Interviewer: Which surface of the target, a CNP1-like family protein from a Gammaproteobacteria bacterium, does this 69-residue minibinder cover?

The target is: MFLNPARRYRLGVLLACLWICQPQVSLAEDEGVKFDFVEREPWKEQLGNLPAYPDGSHYVAVPVQIAGSSMQMFIDEPSLTLGDEGVVRYALLLRSPTGTENLFYEGIRCTTQEWRSYAYGTRGGAWQSLGETPWRPIRGVGFERYREQLFRYYLCNAKVGPLQRDEMLKRMRYGVPRDAD

The starting binder is: QSEEDEEATNAARYLLNLLLQAIEDDDEDSADFLMDELFSLRQRFRDTPRARRFLRRAFRAYRAYKRRR

A model of the two together, with the target as the first chain:
């Protein structure tokens, strides 16, 4: 039975070289000049004004399949936008089986699978800003299962990024194409 | 400080009250959603003592609720 002794020695030497080289700039210098330096600005959110508060007549039901949940999810169609920076924004209404309604203005960044909340709706029919809120990863646990379904099936294509607005609405109204994944 | 602190405090109080109402109504789906929203905002509340206090109350109430279920 052959152990690969050459692999053990060479792996040990290679790992030691990589480990020693990581704090040094010389490795980056040797490889960093192989192509043009492209000046790119960091990604920056382009948050506009809050949308009009939903009037309730333009909600689109979003079908979700989440075992053990009776929550209904709706998106206010007029608030659904795709920003030039790639953020999909929408007013989200969550209605429980007891009739409790929770209204939030949220954004999903398809390319990073992240979300944030911008504002909450109040009883008086007005938005209240949440201020600067962080982007959070969309996790497939807890209530983020609803956002995962929005991300996966209705708002984003996992390979390309955000869908066109008309396609988002078509999926909500008429169903997700068989090859969406 | 005072405008952002008031904004954070109002948000934390409002969402806590919605959570407590959902718990009273035994509306687990709304309670789960509201706790997730509150948790996602914890960094927003970090520098505002009153908002943090509301978040801690929310956490305590929610944990007690889920244990009873």
């Amino acid at each position: 039975m052959f152990l690969n002794p050459a692999r053990r020695y060479r792996l040990g030497v290679l790992l030691a070289c990589l480990w020693i080289c990581q704090p040094q700039v010389s490795l980056a210098e040797d490889e960093g000049v192989k192509f043009d330096f492209v000046e790119r600005e960091p990604w920056k959110e382009q948050l506009g004004n809050l949308p009009a508060y939903p009037d309730g007549s333009h909600y689109v039901a979003v079908p979700v399949q989440i075992a053990g949940s009776s929550m209904q999810m709706f998106i206010d169609e007029p608030s659904l936008t795709l920003g030039d920076e790639g953020v999909v924004r929408y007013a989200l209404l969550l209605r429980s089986p007891t009739g409790t309604e929770n209204l939030f203005y949220e954004g999903i960044r398809c390319t990073t699978q992240e979300w944030r909340s911008y504002a909450y709706g109040t009883r008086g029919g007005a938005w209240q800003s949440l201020g600067e809120t962080p982007w959070r990863p969309i996790r497939g646990v807890g209530f983020e299962r609803y956002r995962e379904q929005l991300f996966r099936y209705y708002l984003c294509n996992a390979k390309v990024g955000p869908l066109q607005r008309d396609e988002m609405l078509k999926r909500m109204r008429y169903g997700v194409p068989r090859d969406a994944d | 400080q005072s405008e952002e602190d008031e904004e954070a405090t109002n948000a934390a109080r409002y969402l806590l009250n919605l959570l407590l109402q959902a718990i009273e109504d035994d509306d687990e789906d709304s309670a789960d959603f509201l706790m997730d929203e509150l948790f996602s905002l914890r960094q927003r509340f970090r520098d505002t003592p009153r908002a943090r206090r509301f978040l801690r109350r929310a956490f305590r109430a929610y944990r007690a609720y889920k244990r009873r279920r």

Designer: It covers strands bearing Leu94, Phe104, Trp115 and Tyr120, nearby loops, and a helix bearing Phe143 and Arg147. All structures and outcomes here are computed predictions, plausible but unmeasured.

Interviewer: In the binder's first helix, Ala11 rests against target Tyr120; in its second, Arg44 hydrogen-bonds to the target's Leu130 backbone. What would you expect from A11K+R44P?

Designer: Much weaker predicted binding, with no reliable placement of the binder. Lysine may crowd the interface, or proline may disrupt the helix.

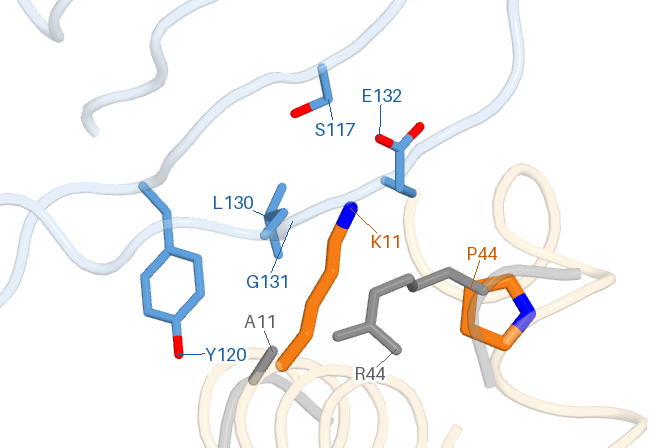
A11K+R44P near target Tyr120 and Leu130, with old side chains gray, new ones orange and target residues blue. The close-ups each come from a single predicted structure, whose polar contacts are dashed; some don't hold up in repeat predictions, and the text doesn't count them.

Interviewer: Would D36K+L41H raise or lower binding? Binder Asp36 touches target Phe143 and pairs with Arg147, while Leu41 meets target Leu130 and Thr133.

Designer: Lower it, the model suggests. Lys36 keeps the Phe143 contact but loses the salt bridge, and His41 only grazes the target. Positive charge near Arg147 or looser packing could be responsible.

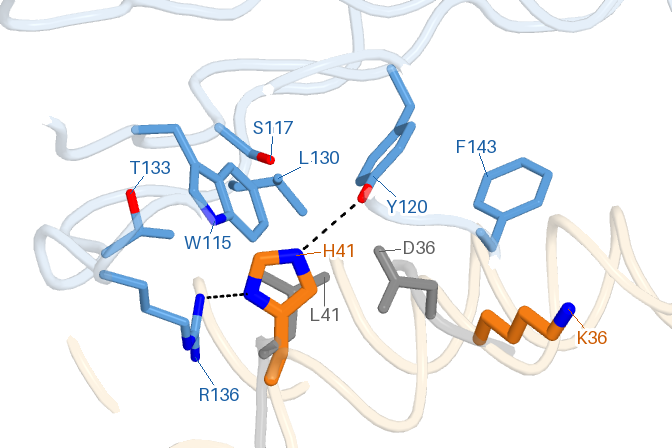
D36K+L41H with target Leu130, Thr133 and Phe143.

Interviewer: Predict complex formation for E4Q+E7N+L41Q, still on the starting sequence. Besides Leu41, this replaces binder Glu4, which has no stable contact, and Glu7, which hydrogen-bonds to target Ser129.

Designer: It is predicted to be strongly disfavoured. No dependable complex emerges to show which replacement matters.

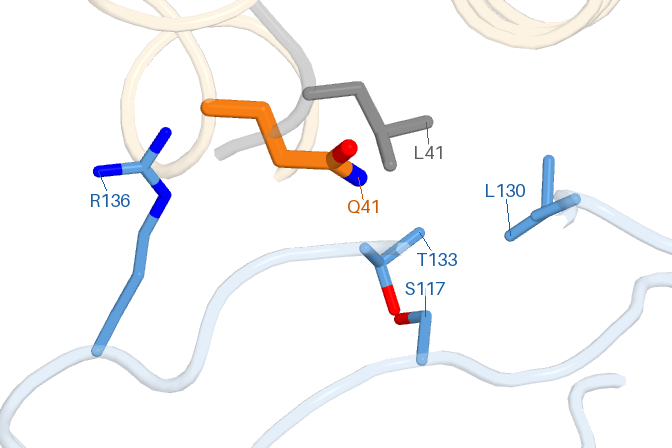
L41Q with target Leu130, Thr133 and Arg136.

Interviewer: What about L34Y+L41A? It changes Leu41 along with binder Leu34, which just brushes target Asn102.

Designer: Expect far weaker binding, with no trustworthy arrangement. Tyrosine may be too bulky, or alanine too small to reach Leu130.

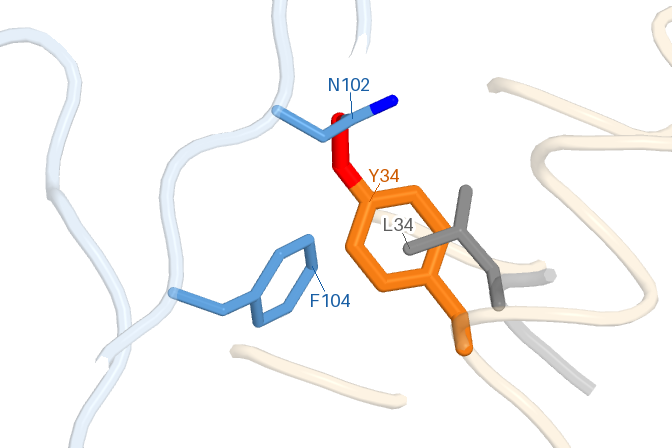
L34Y with target Asn102 and Phe104.

Interviewer: Which way does S30G+R44Q go? Binder Ser30 lies loosely by target Thr100 and Asn102, and Arg44 has its backbone partner.

Designer: Sharply down in predicted binding, and the binder's position is uncertain. Glycine could loosen the second helix, or glutamine could fall short of arginine's reach.

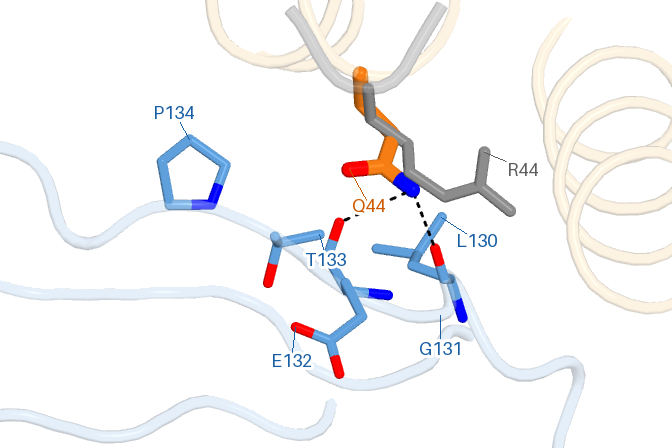
R44Q with the target loop from Leu130 to Pro134.

Interviewer: And E7N+D36S? The binder's Glu7 holds target Ser129, and its Asp36 sits between target Arg147 and the like-charged Glu144.

Designer: Complex formation is predicted to be favoured, so this becomes the parent sequence. Neither new residue makes a lasting contact, though binder Arg44 now touches target Glu132. Relief of repulsion from Glu144 might contribute.

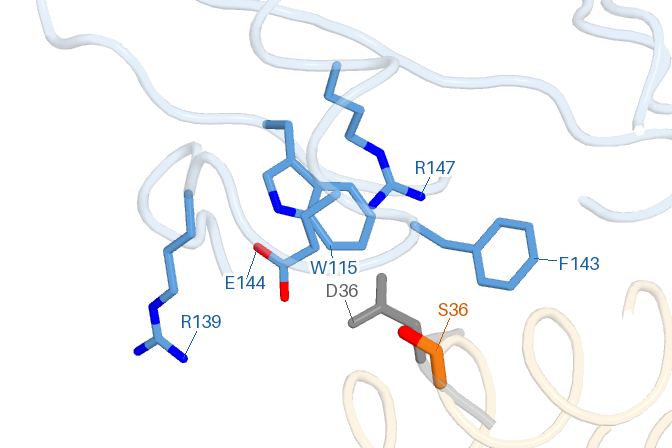
D36S with target Phe143, Glu144 and Arg147.

Interviewer: Binder Asp27, in the connecting loop, hydrogen-bonds to target Ser96, Thr98 and Thr100. Binder Glu37 touches target Phe104 and pairs with Arg147, close to Glu106. What should D27N+E37K do?

Designer: Expect much weaker binding; the model finds no convincing fit. Asparagine may accept those hydrogen bonds less well, and lysine would face a positive arginine.

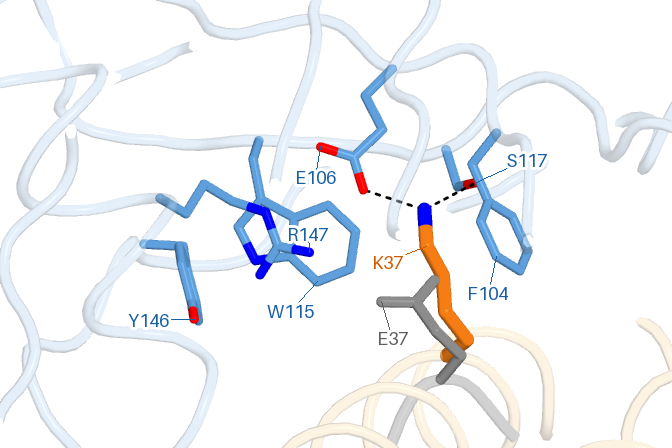
E37K with target Phe104, Glu106 and Arg147.

Interviewer: Would A11G+F33I raise or lower binding? Ala11 touches target Tyr120, and binder Phe33 nestles among target Leu94, Asn102, Phe104, Phe143 and Tyr146.

Designer: Neither, by the prediction, so the parent sequence stays. Gly11 makes only faint contact, while Ile33 retains Leu94, Phe104 and Phe143. An aromatic ring seems unnecessary there.

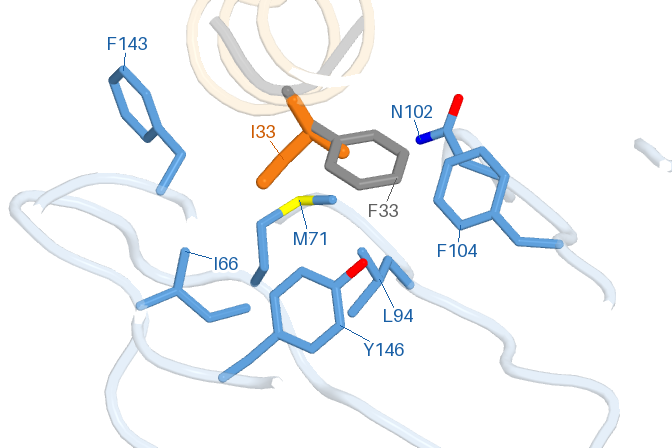
F33I with target Leu94, Phe104 and Phe143.

Interviewer: Predict E4Q+Y14E. Binder Glu4 is free, while Tyr14 lies against target Tyr120 and Thr122 and bonds to the Arg123 backbone.

Designer: The complex is predicted to be favoured, and both replacements carry forward. Gln4 stays free and Glu14 meets target Thr122 and Gln128. Binder Ala11 shifts to target Leu130 and binder Leu15 to Tyr120, so the first helix may settle better.

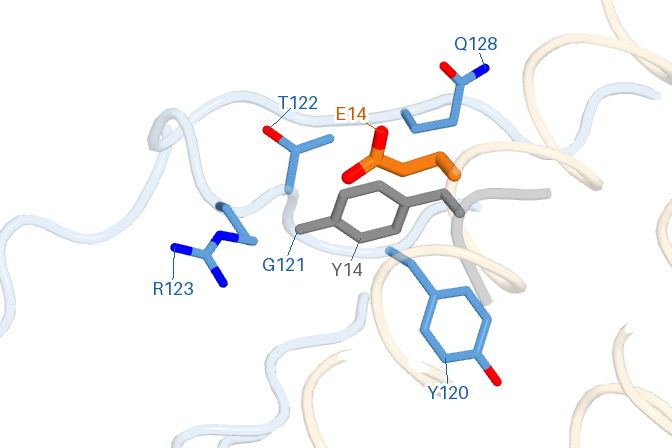
Y14E with target Tyr120, Thr122 and Gln128.

Interviewer: What would you expect from N7A+F33M? Binder Asn7 now bonds to the target's Ser129 backbone, and Phe33's neighbours include target Met71.

Designer: Far weaker predicted binding. Ala7 loses that bond, while Met33 keeps the ring's partners. The lost bond or methionine's flexibility may matter, but the contacts hardly explain so large a drop.

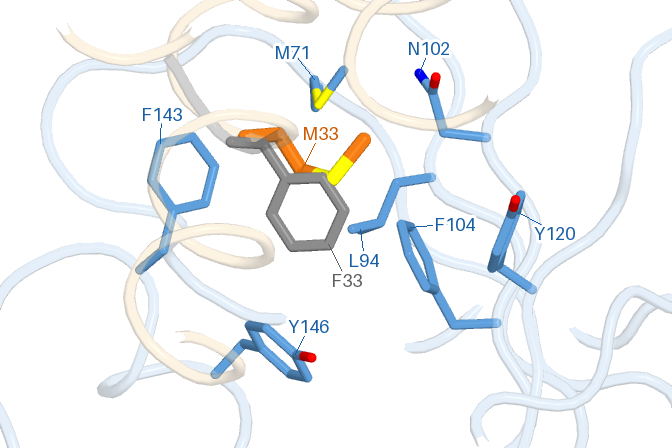
F33M with target Met71, Leu94, Phe104 and Phe143.

Interviewer: Does L18Q+F33L raise or lower binding? It changes the same ring, plus binder Leu18, which leans on target Arg123.

Designer: It raises predicted binding, giving a new parent sequence. Leu33 preserves the ring's contacts, Gln18 bonds to the target's Gly121 backbone, and binder Gln4 reaches the target's Glu132 backbone. These bonds may anchor the first helix, although Asn7's bond disappears here too.

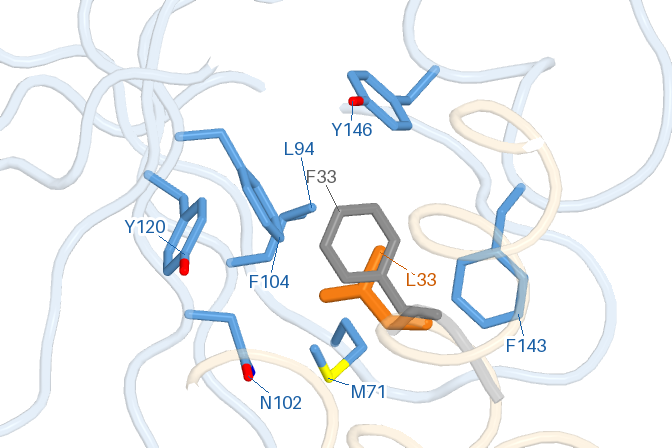
F33L with target Met71, Leu94, Phe104 and Phe143.

Interviewer: Predict A8L+L41Q+R44V. Binder Ala8 has no regular partner, Leu41 touches target Leu130, and Arg44 bonds to the target backbone at Leu130 and Glu132.

Designer: Complex formation is predicted to be favoured, and this candidate becomes the parent sequence. Leu8 covers target Leu130, Gln41 bonds to target Arg136, and Val44 meets target Pro134. Leu8 may take over Leu41's hydrophobic role. Every replacement from the unfavourable E4Q+E7N+L41Q is now present, so context appears to matter.

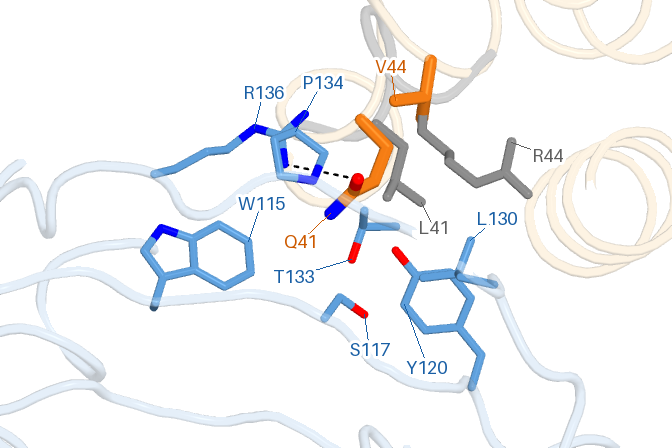
L41Q+R44V with target Leu130, Pro134 and Arg136.

Interviewer: What would L15M+L38M do? Binder Leu15 touches target Tyr120, and Leu38 has no consistent target contact.

Designer: Expect roughly unchanged binding, so neither is kept. Met15 still meets Tyr120 and Met38 stays uninvolved, as might be expected of similar hydrophobic side chains.

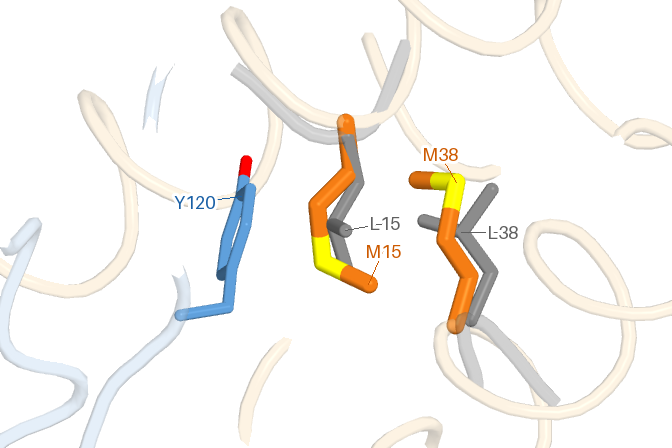
L15M+L38M with target Tyr120.

Interviewer: Would E37A+V44T raise or lower binding? Binder Glu37 now bonds to target Tyr120 as well as Arg147, and Val44 sits against Pro134.

Designer: Neither, most likely, and the parent sequence stands. Ala37 still touches Tyr120, while Thr44 only skims Pro134. Losing the salt bridge may be offset by removing repulsion from target Glu106.

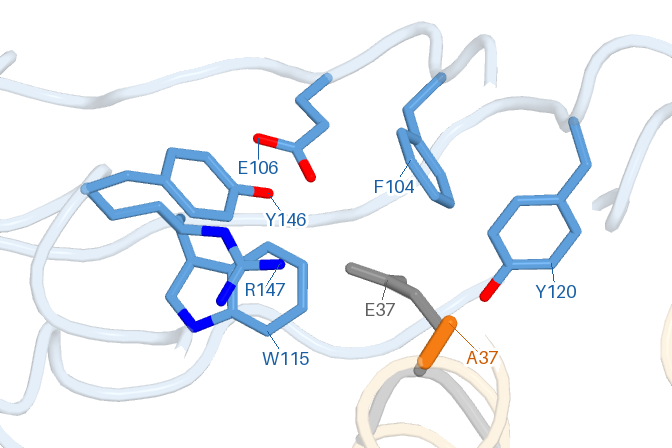
E37A with target Glu106, Tyr120 and Arg147.

Interviewer: Predict Q4I+A11N+L15R. Binder Gln4 bonds to the target backbone at Leu130 and Glu132, Ala11 touches Leu130, and Leu15 touches Tyr120.

Designer: The complex is predicted to be strongly disfavoured. Ile4 loses its hold, and binder Leu8 leaves Leu130. Asn11 bonds to the target's Ser129 backbone and Arg15 stays against Tyr120, but that apparently cannot repay the lost anchoring and packing.

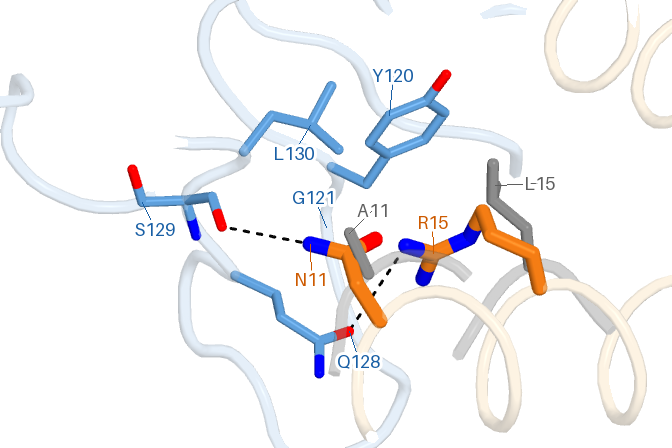
A11N+L15R with target Tyr120, Ser129 and Leu130.

Interviewer: What would you expect from L15P+S30Q? Leu15 rests on Tyr120, and binder Ser30 now hydrogen-bonds to target Asn102.

Designer: Much weaker predicted binding. Pro15 and Gln30 keep those partners, and Gln30 adds target Thr100, but binder Gln4 loses its backbone bonds. Proline may distort the first helix.

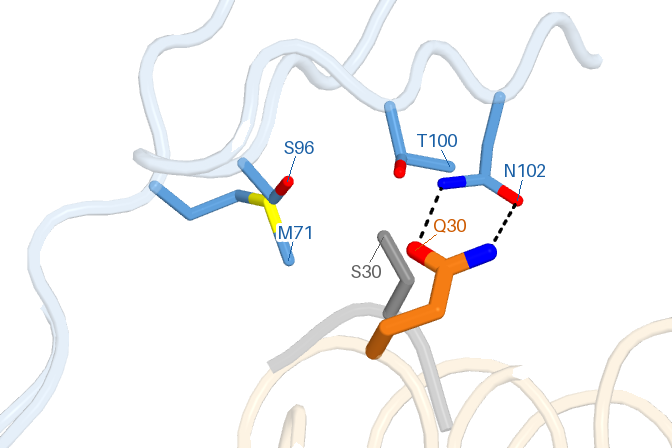
S30Q with target Thr100 and Asn102.

Interviewer: Which candidate is best overall?

Designer: The one carrying E4Q+E7N+A8L+Y14E+L18Q+F33L+D36S+L41Q+R44V, predicted to bind far better than the start, with a confidently modelled interface.

Its sequence is: QSEQDENLTNAARELLNQLLQAIEDDDEDSADLLMSELFSQRQVFRDTPRARRFLRRAFRAYRAYKRRR

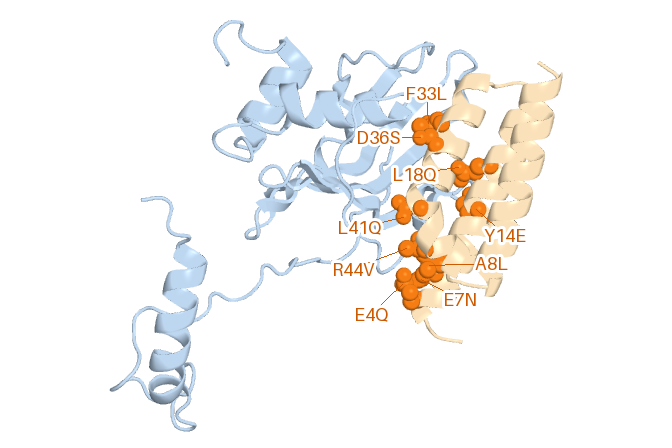
The final complex, with the target pale blue, the binder pale orange and side chains that differ from the start as orange spheres.

Interviewer: What does this target want from a binder?

Designer: The predictions favour hydrophobic side chains on its hydrophobic patches: binder Leu33 among target Met71, Leu94, Phe104 and Phe143, binder Leu8 and Ala11 against Leu130, Leu15 against Tyr120, and Val44 against Pro134.

Around these they favour hydrogen-bonding groups. Binder Gln4 and Gln18 hold exposed target backbone, Asp27 holds target Ser96, Thr98 and Thr100, Asp29 holds Ser69, Ser30 holds Asn102, and Gln41 holds Arg136. The salt bridges to target Arg147 look dispensable.

They argue against helical prolines, lysines near Arg147, larger polar residues at binder position 11, and removing Leu41 without other cover for Leu130. Since every candidate combines replacements, each of these lessons remains an inference.